# Design review: a minibinder against a Streptomyces DUF4265 protein

## The starting design and how it sits

The starting design is a 70-residue minibinder, three helices and a short strand, set against a DUF4265 domain-containing protein from Streptomyces. All structures and effects on binding described here are computed, not measured in a laboratory.

Target sequence, which may be one domain of the protein: MNKVRADHPDDAPEGPYVKVHFRLEIEEDWPPASVESLWAVDQGDGTVRLDNIPWFVRGIACGDIVATEPDDEGVRWAGEVVRRSENCTIRLIVFRDSGSGAARQSVINAFHGLGVCGEGIERFGMIALDVPPTADLAKVQRLLHHGVAQEWWDMEEGCVTARWRAASAS

Starting binder sequence: MPKSRDQRSQERIARILFREIKRHAEGMDEEELRELFEEFLEFLEDNGLLPYPGFTFDVFLDNMERYGSR

Here is the predicted structure of the unmutated complex.
């Protein structure tokens, strides 16, 4: 399974679609990569709108508008976030113990039913979730925390909003 | 202060990945392990992740021992 941009097969593709590259900091030989590349939509003004869910890059979410800094080789590097989508990026690490397979499918379905999109390496239990601001954040958080309490998974908040934090306080 | 949860989650990601990789590597000789390494590199690239230049076969094996153990 690989990371691909979203397609729109009904009509002409939305576009233009480009790759934008993020530098990763490696600590103690992890992660095994120095760059994460995401699909984005070129905005025509030196910015791009992210169209992938980041796995390792922190502080960004799908839909964010990001400045680009092309280098002399034409490689499009990400700069500052210009405008936030208000989406949250949540990463799940689903454990492979007995019974977790059924729980994993149930979790994927339940998150989908809550309006949360996921991308990822399900084979290895790594799932990135994209939580739009229109989702019921309290319900999403309850499901996430229940799974942590049940030891179905661990979670990481890759990028969250003030509204997300306010919902966790209830 | 800063949530150590993020650091522990990243470490758990490494453990899950290398635990699975180590399981697949059980019984492999060096040639097979080198093929597995190349497969892992392709896996990273397929997911938009550029391996850093120092991520050699030896580092791959070290990661498997470090993170692939319980």
């Amino acid at each position: 399974m690989n990371k691909v941009r979203a397609d729109h097969p009904d009509d002409a593709p939305e576009g233009p679609y480009v790759k934008v590259h993020f530098r990763l900091e490696i600590e103690e030989d992890w992660p095994p990569a120095s760059v994460e590349s995401l699909w984005a939509v070129d905005q025509g003004d030196g910015t791009v709108r992210l169209d992938n869910i980041p796995w390792f890059v922190r502080g960004i979410a799908c839909g964010d508008i990001v400045a680009t800094e092309p280098d002399d080789e034409g490689v499009r590097w990400a700069g500052e976030v210009v405008r936030r989508s208000e989406n949250c990026t949540i990463r799940l690490i689903v454990f492979r113990d007995s019974g977790s397979g059924a729980a994993r499918q149930s979790v994927i379905n339940a998150f989908h039913g809550l309006g949360v999109c996921g991308e990822g390496i399900e084979r290895f239990g790594m799932i990135a979730l994209d939580v739009p601001p229109t989702a019921d954040l309290a319900k999403v958080q309850r499901l996430l925390h229940h799974g942590v309490a049940q030891e179905w998974w661990d979670m990481e908040e890759g990028c969250v909003t003030a509204r997300w934090r306010a919902a966790s306080a209830s | 202060m800063p949530k150590s949860r993020d650091q522990r989650s990243q470490e758990r990601i490494a453990r899950i990945l290398f635990r699975e990789i180590k399981r697949h590597a059980e019984g492999m000789d060096e040639e097979e392990l080198r093929e597995l390494f190349e497969e892992f590199l392709e896996f990273l690239e397929d997911n938009g992740l550029l391996p850093y230049p120092g991520f050699t076969f030896d580092v791959f094996l070290d990661n498997m021992e470090r993170y692939g153990s319980r």

The binder gathers around the target loop that carries D29, W30 and P32. Helix 1 lies between target W30 and a hydrophobic surface formed by target I93, F95, F124 and M126. Helix 2 meets target P32, I121 and F124, while helix 3 hydrogen-bonds to the backbone of target E28 and D29. Binder residues 48 to 52 pair, backbone to backbone, with the target stretch from P32 to S37.

Every change is in the binder, and each mutant is built on and compared with the best design so far.

## Helices 1 and 2 around target W30 and P32

The first mutant combines F to Y at position 18 with F to I at position 40. Binder F18 rests against target W30, and binder F40 against target P32. Computed binding goes down sharply, and the starting design stays. The mutant cannot be placed reliably on the target, so there are no new contacts to read. An added hydroxyl or a lost ring could each disturb the packing around the target loop.

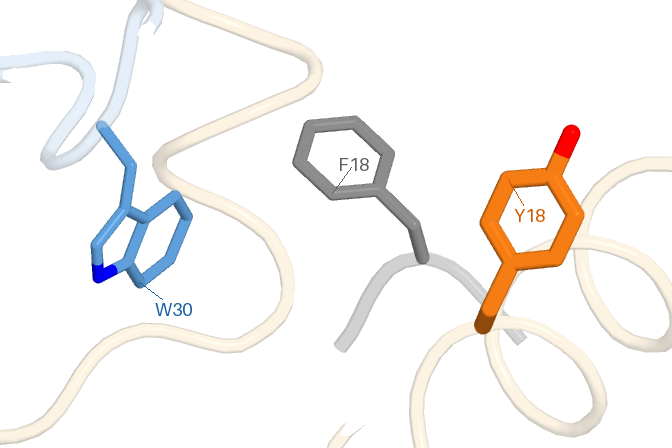
F to Y at position 18 beside target W30, with the mutant laid onto the earlier pose, the old side chain in gray, the new one in orange and the target in blue. In every panel, a dashed line is a polar contact in that particular model; a bond that most other predictions lack is treated as absent in the text.

Next come E to D at position 20 and F to R at position 40. Binder E20 touches target F124 and forms a salt bridge with target R96, while binder F40 covers target P32. The pair is predicted to be severely damaging and is dropped. Again no dependable placement emerges. Arginine may put charge where a nonpolar surface is needed, and the shorter acid may fall short of its partner.

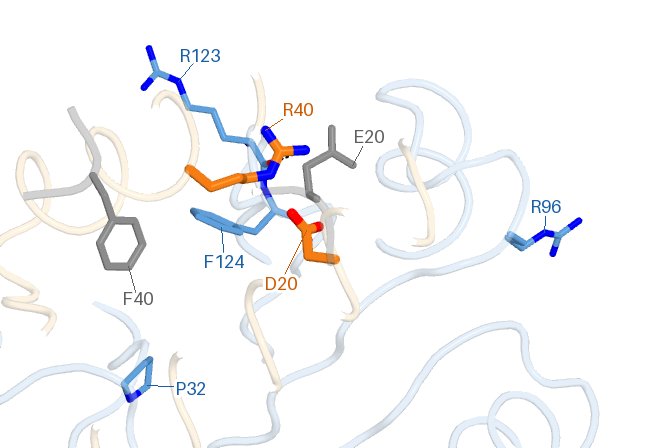
E to D at position 20 and F to R at position 40, with target P32, R96, R123 and F124.

Another mutant pairs I to Y at position 13 with L to V at position 50. Binder I13 sits among target W30, I93 and M126, and binder L50 makes backbone hydrogen bonds to target S34 and V35. Computed binding goes up by a large margin, making this the best design so far. The tyrosine keeps target I93 and reaches F56, R91 and E156, while binder S9 gains hydrogen bonds to target R58 and E156. Valine repeats the leucine's contacts, so a better-filled pocket at position 13 is the likelier cause, though neither change is tested alone.

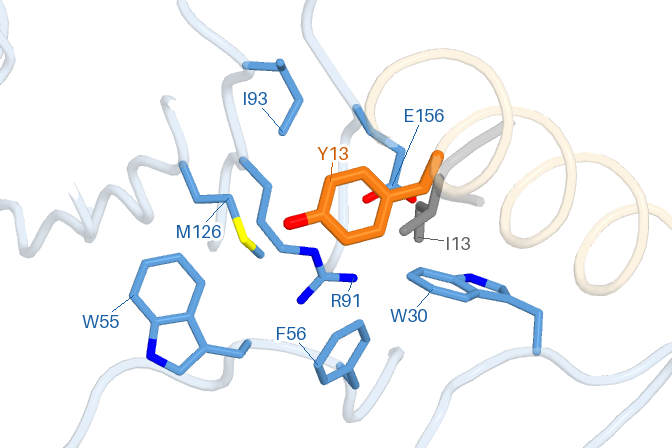
I to Y at position 13 among target F56, R91, I93 and E156, with the old binder laid onto the new pose.

With binder Y13 and V50 in place, K to H at position 3 is tried with F to A at position 40. The lysine forms a salt bridge with target E28, and the phenylalanine now spans target P32 and F124. This mutant is predicted to be very damaging and is set aside. Histidine finds no lasting partner, and alanine touches only target F124. Binder contacts with target R96 and R123 also thin out. The lost salt bridge may matter, but every replacement of F40 has accompanied a steep fall, which suggests that its ring supports this side of the interface.

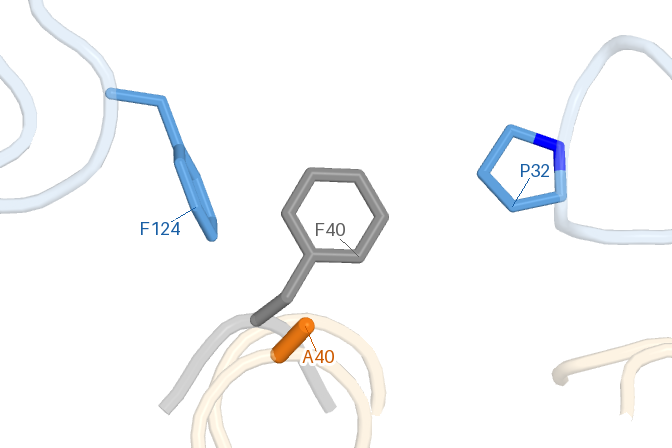
F to A at position 40, with target P32 and F124.

## The target's acidic loop and its neighbors

Two acids enter together, Q to E at position 10 and V to E at position 50. Binder Q10 lies against target R58 and has a backbone hydrogen bond with target W30, while binder V50 pairs with the target strand. Computed binding holds level, and neither change is kept. Binder E10 adds a salt bridge to target R58, and binder E50 preserves the pairing. An exposed salt bridge may do little more than repay the cost of displacing water, and backbone pairing can accommodate varied side chains.

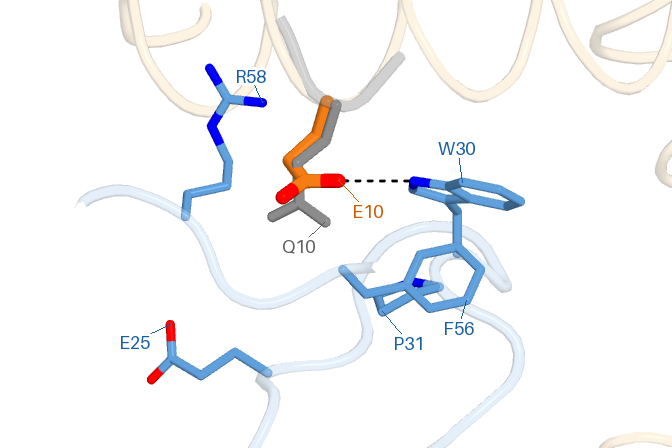
Q to E at position 10, near target W30 and R58.

The next mutant carries L to Y at position 17 and Y to I at position 52. Binder L17 contacts target W30, I93 and M126. Binder Y52 nestles against target I26, P32 and A33 and hydrogen-bonds to target D29. Computed binding goes down steeply, so both changes are discarded. Binder Y17 keeps the leucine's partners, whereas binder I52 retains its backbone bond to target P32 but loses target D29. That loss is a plausible cause, as is burying a hydroxyl at position 17.

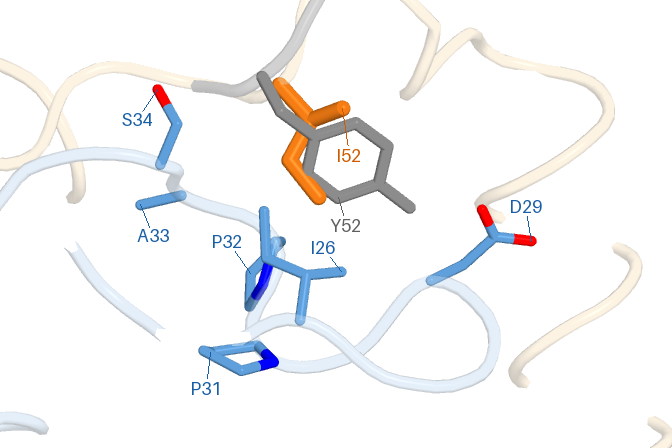
Y to I at position 52, with target I26, D29, P32 and A33.

Q to Y at position 7 comes with F to V at position 55. Binder Q7 only grazes target E27, and binder F55 leans on target P32. The combination is predicted to be damaging and goes no further. The new tyrosine settles against target E27 and the valine still reaches target P32, but binder Y52 loses its hold on target D29. The ring at position 55 may help to position Y52.

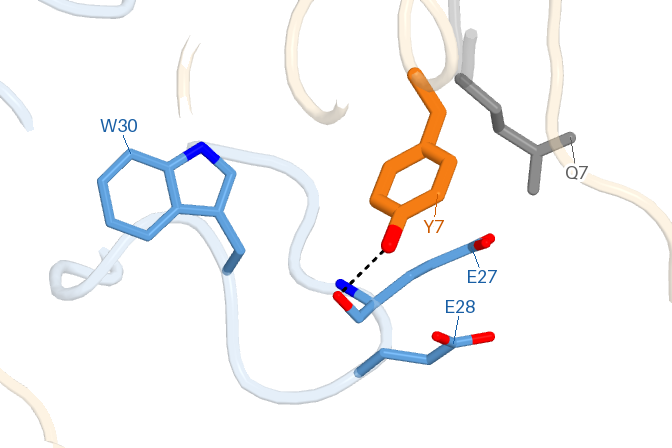
Q to Y at position 7, beside target E27, E28 and W30.

## The hydrophobic face and the loops beside it

H to Q at position 24 is paired with F to M at position 43. Binder H24 hydrogen-bonds to target R96 and R123, and binder F43 touches target W55, F56, I121 and M126. The pair is predicted to be advantageous, and both changes carry forward. Glutamine keeps the bond to target R123, and methionine lies across target I121, F124 and M126, while binder L44 picks up target F56. A flexible nonpolar chain may follow this surface better than a rigid ring, although the credit cannot be divided between the changes.

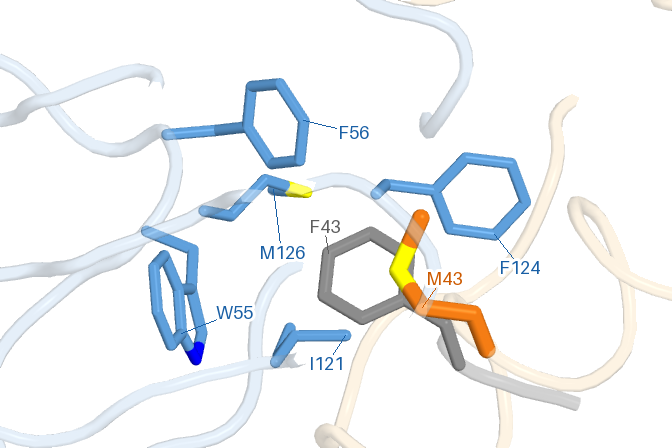
F to M at position 43, with target W55, F56, I121, F124 and M126.

On that background come L to W at position 17 and Y to Q at position 52. The leucine still meets target W30, I93 and M126, and the tyrosine still hydrogen-bonds to target D29. Computed binding goes down, and the mutant is not kept. Tryptophan adds target F56 and F124, glutamine bonds to the backbone of target D29 and P31, and binder Q10 loses its bond to target W30. The new contacts may not make up for the missing tyrosine ring, or the tryptophan's bulk may displace helix 1.

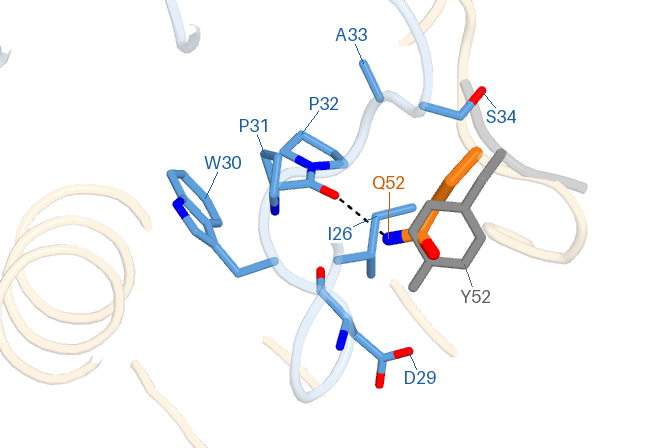
Y to Q at position 52, with target I26, D29, P31 and P32.

A further mutant makes Y to V at position 13 and Y to M at position 67. Binder Y13 occupies the pocket of target F56, R91, I93 and E156. Binder Y67 touches target W30 and bonds to the backbone of target E28. The changes are predicted to be highly damaging, so both tyrosines stay. Valine reaches only target E156, and methionine keeps target W30 without the hydrogen bond. The largely emptied pocket seems the likelier explanation.

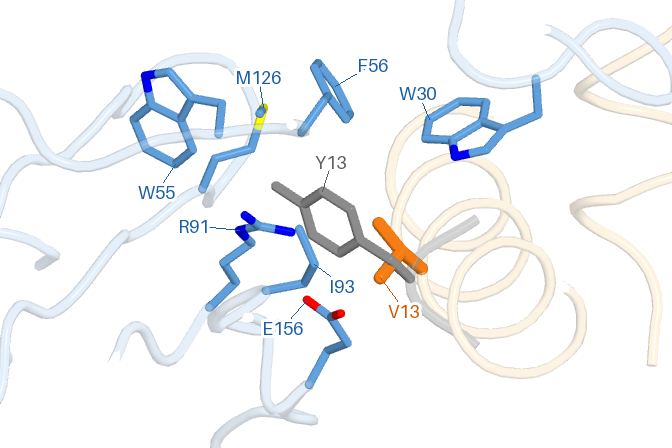
Y to V at position 13, among target F56, R91, I93 and E156.

D to N at position 6 is tested alongside Q to I at position 24. Binder D6 makes only glancing contact with target R58, and binder Q24 hydrogen-bonds to target R123. The pair is predicted to be tolerated, without a gain, and is not adopted. Asparagine bonds to target R58, while isoleucine trades the polar contact for a nonpolar one with target F124. These peripheral positions appear to allow more than one kind of chemistry.

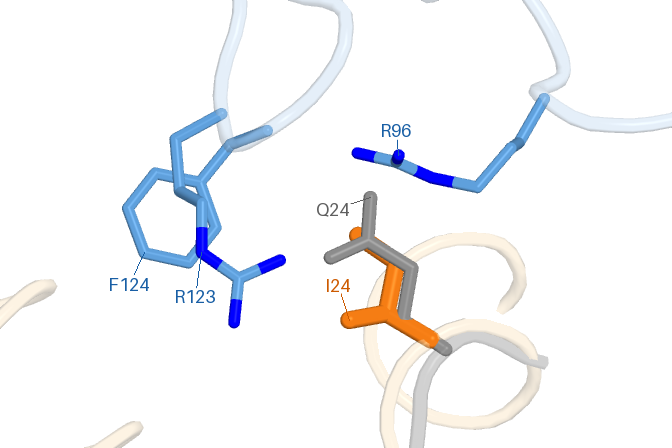
Q to I at position 24, with target R96, R123 and F124.

## The paired strands and nearby helices

The next changes are V to Y at position 50 and N to Y at position 63. Binder V50 pairs with target S34 and V35, and binder N63 bonds to the backbone of target D29. Computed binding is essentially unchanged, leaving the best design so far in place. Both tyrosines preserve those bonds, with binder Y50 adding target H21 and binder Y63 adding target W30 and P32. Losses elsewhere, such as binder L17 parting from target W30, may offset the added surface.

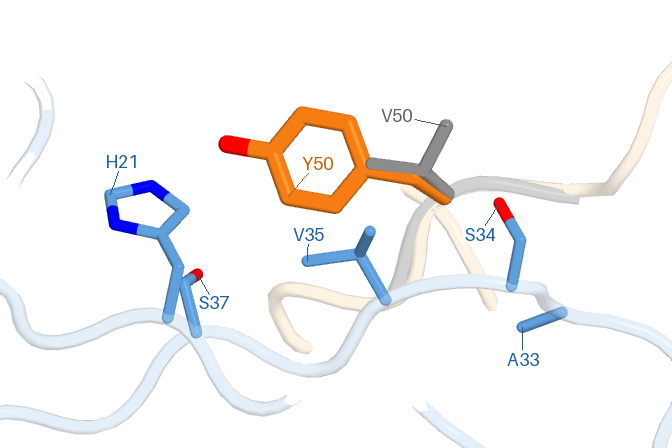
V to Y at position 50, beside target H21, S34 and V35.

L to F at position 17 is combined with N to I at position 47. Binder L17 sits against target W30, I93 and M126, and binder N47 against target W55 and I121. Predicted to be tolerated but no better, the mutant is left behind. Both new residues keep those partners, and phenylalanine also reaches target F124. Position 17 apparently has room for a plain ring, which lends some support to position 52 as the source of the earlier losses involving both sites.

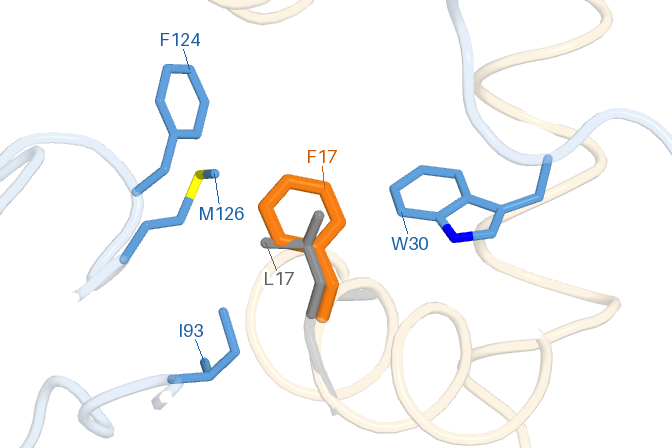
L to F at position 17, with target W30, I93, F124 and M126.

Within the binder strand, L to E at position 49 accompanies V to K at position 50. The leucine contacts target A33, E36 and F56, and the valine pairs with target S34 and V35. Computed binding goes down, and the strand stays as it was. Binder E49 lies close to the like-charged target E36, the lysine only brushes the target, and the backbone bonds from binder positions 48 and 50 disappear. Since position 50 has already accepted a charged residue, repulsion at position 49 is the more probable reason the strands separate.

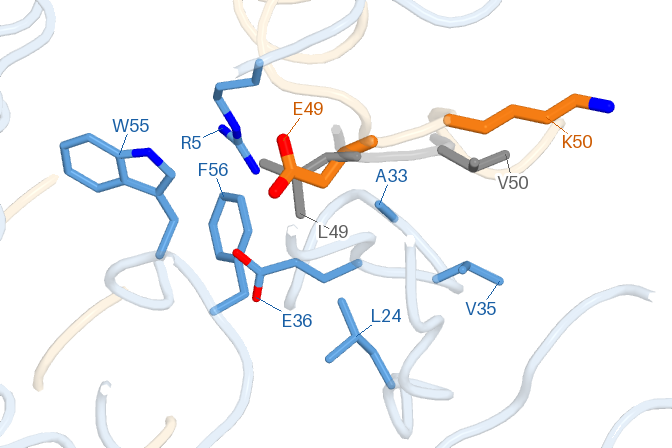
L to E at position 49 and V to K at position 50, with target A33, V35, E36 and F56.

## Helix 1 on the sheet and helix 3 on the loop

I to A at position 16 is joined by D to R at position 62. Binder I16 touches target I93, D154 and M155, and binder D62 sits near target D29. Computed binding goes up, and this mutant becomes the best design so far. Arginine forms a salt bridge with target D29, alanine meets target I93 and F95, and binder D6 gains a salt bridge to target R58. Turning repulsion into attraction is a ready explanation, though a small, helix-favoring alanine may also help helix 1 settle.

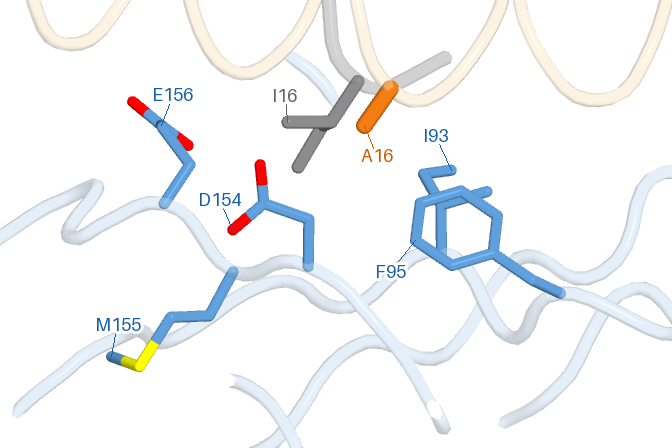
I to A at position 16, with target I93, F95, D154 and M155.

Two hydroxyls are removed by Y to F at position 13 and Y to F at position 67. Besides their ring contacts, binder Y13 and Y67 hydrogen-bond to the backbones of target W55 and E28, respectively. Computed binding hardly moves, and the tyrosines are retained. Both bonds vanish, but binder F13 still fills its pocket and binder F67 still touches target W30. Packing probably matters more than the hydroxyl at either site.

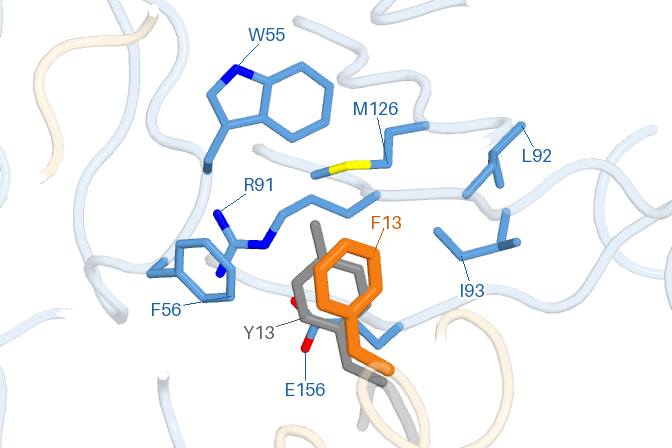
Y to F at position 13, among target W55, F56, R91, I93 and E156.

Q to R at position 10 is tried with Y to L at position 13. Binder Q10 rests on target R58, and binder Y13 contacts target W30, F56, R91, I93 and E156. These changes are predicted to be tolerated, with no advantage, and are not carried forward. Arginine bonds to the backbone of target E25 and W30, and leucine keeps the tyrosine's packing partners. The pocket therefore seems to need reach and shape more than aromaticity, since leucine meets target F56 and R91 where the β-branched isoleucine and valine do not.

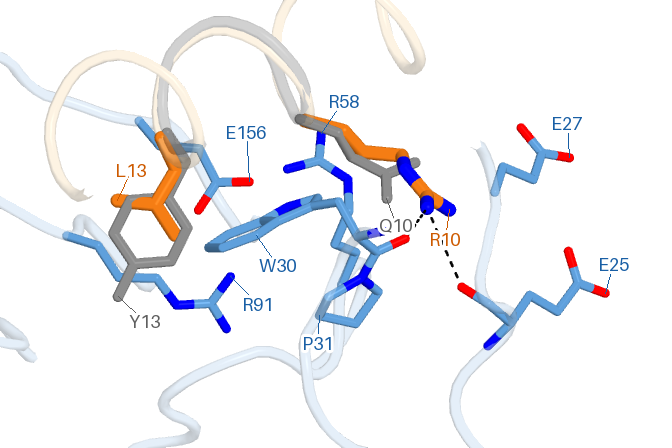
Y to L at position 13 and Q to R at position 10, with target E25, W30, R58, R91 and E156.

## The whole interface

The best design overall carries I to Y at position 13, I to A at position 16, H to Q at position 24, F to M at position 43, L to V at position 50 and D to R at position 62. Its computed binding is far above that of the start, and its interface is predicted with confidence.

Its sequence: MPKSRDQRSQERYARALFREIKRQAEGMDEEELRELFEEFLEMLEDNGLVPYPGFTFDVFLRNMERYGSR

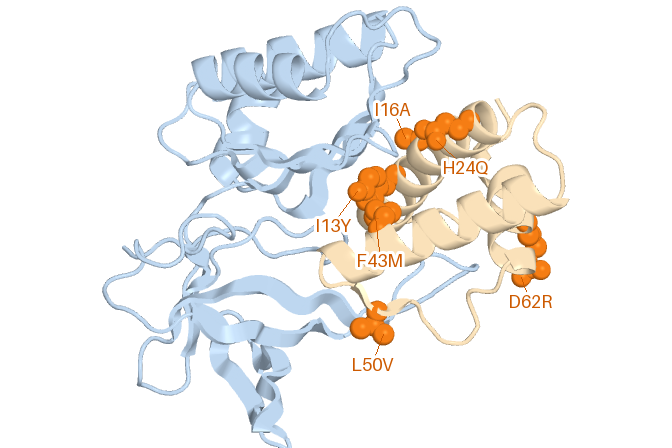
The whole final complex, with the target in pale blue, the binder in pale orange and the side chains that differ from the start as orange spheres.

Because the changes come in pairs, preferences at single positions are inferences. The predictions favor a binder residue at position 13 that reaches target F56 and R91, whether tyrosine, phenylalanine or leucine. Across the hydrophobic face they favor binder F40, leucine or phenylalanine at 17, and M43 together with Q24. Around the target's acidic loop they favor binder Y52 and F55, plus R62 opposite target D29, tested together with binder A16. The binder strand does best with leucine at 49 and its backbone pairing intact, while the side chain at 50 can vary.

The predictions argue against β-branched residues at binder position 13, removing the rings at 40, 52 or 55, and placing acids beside target D29 or E36. Extra hydrogen bonds or bulk at the rim bring little computed benefit, so the priorities are a filled pocket, an enclosed target loop and paired strands.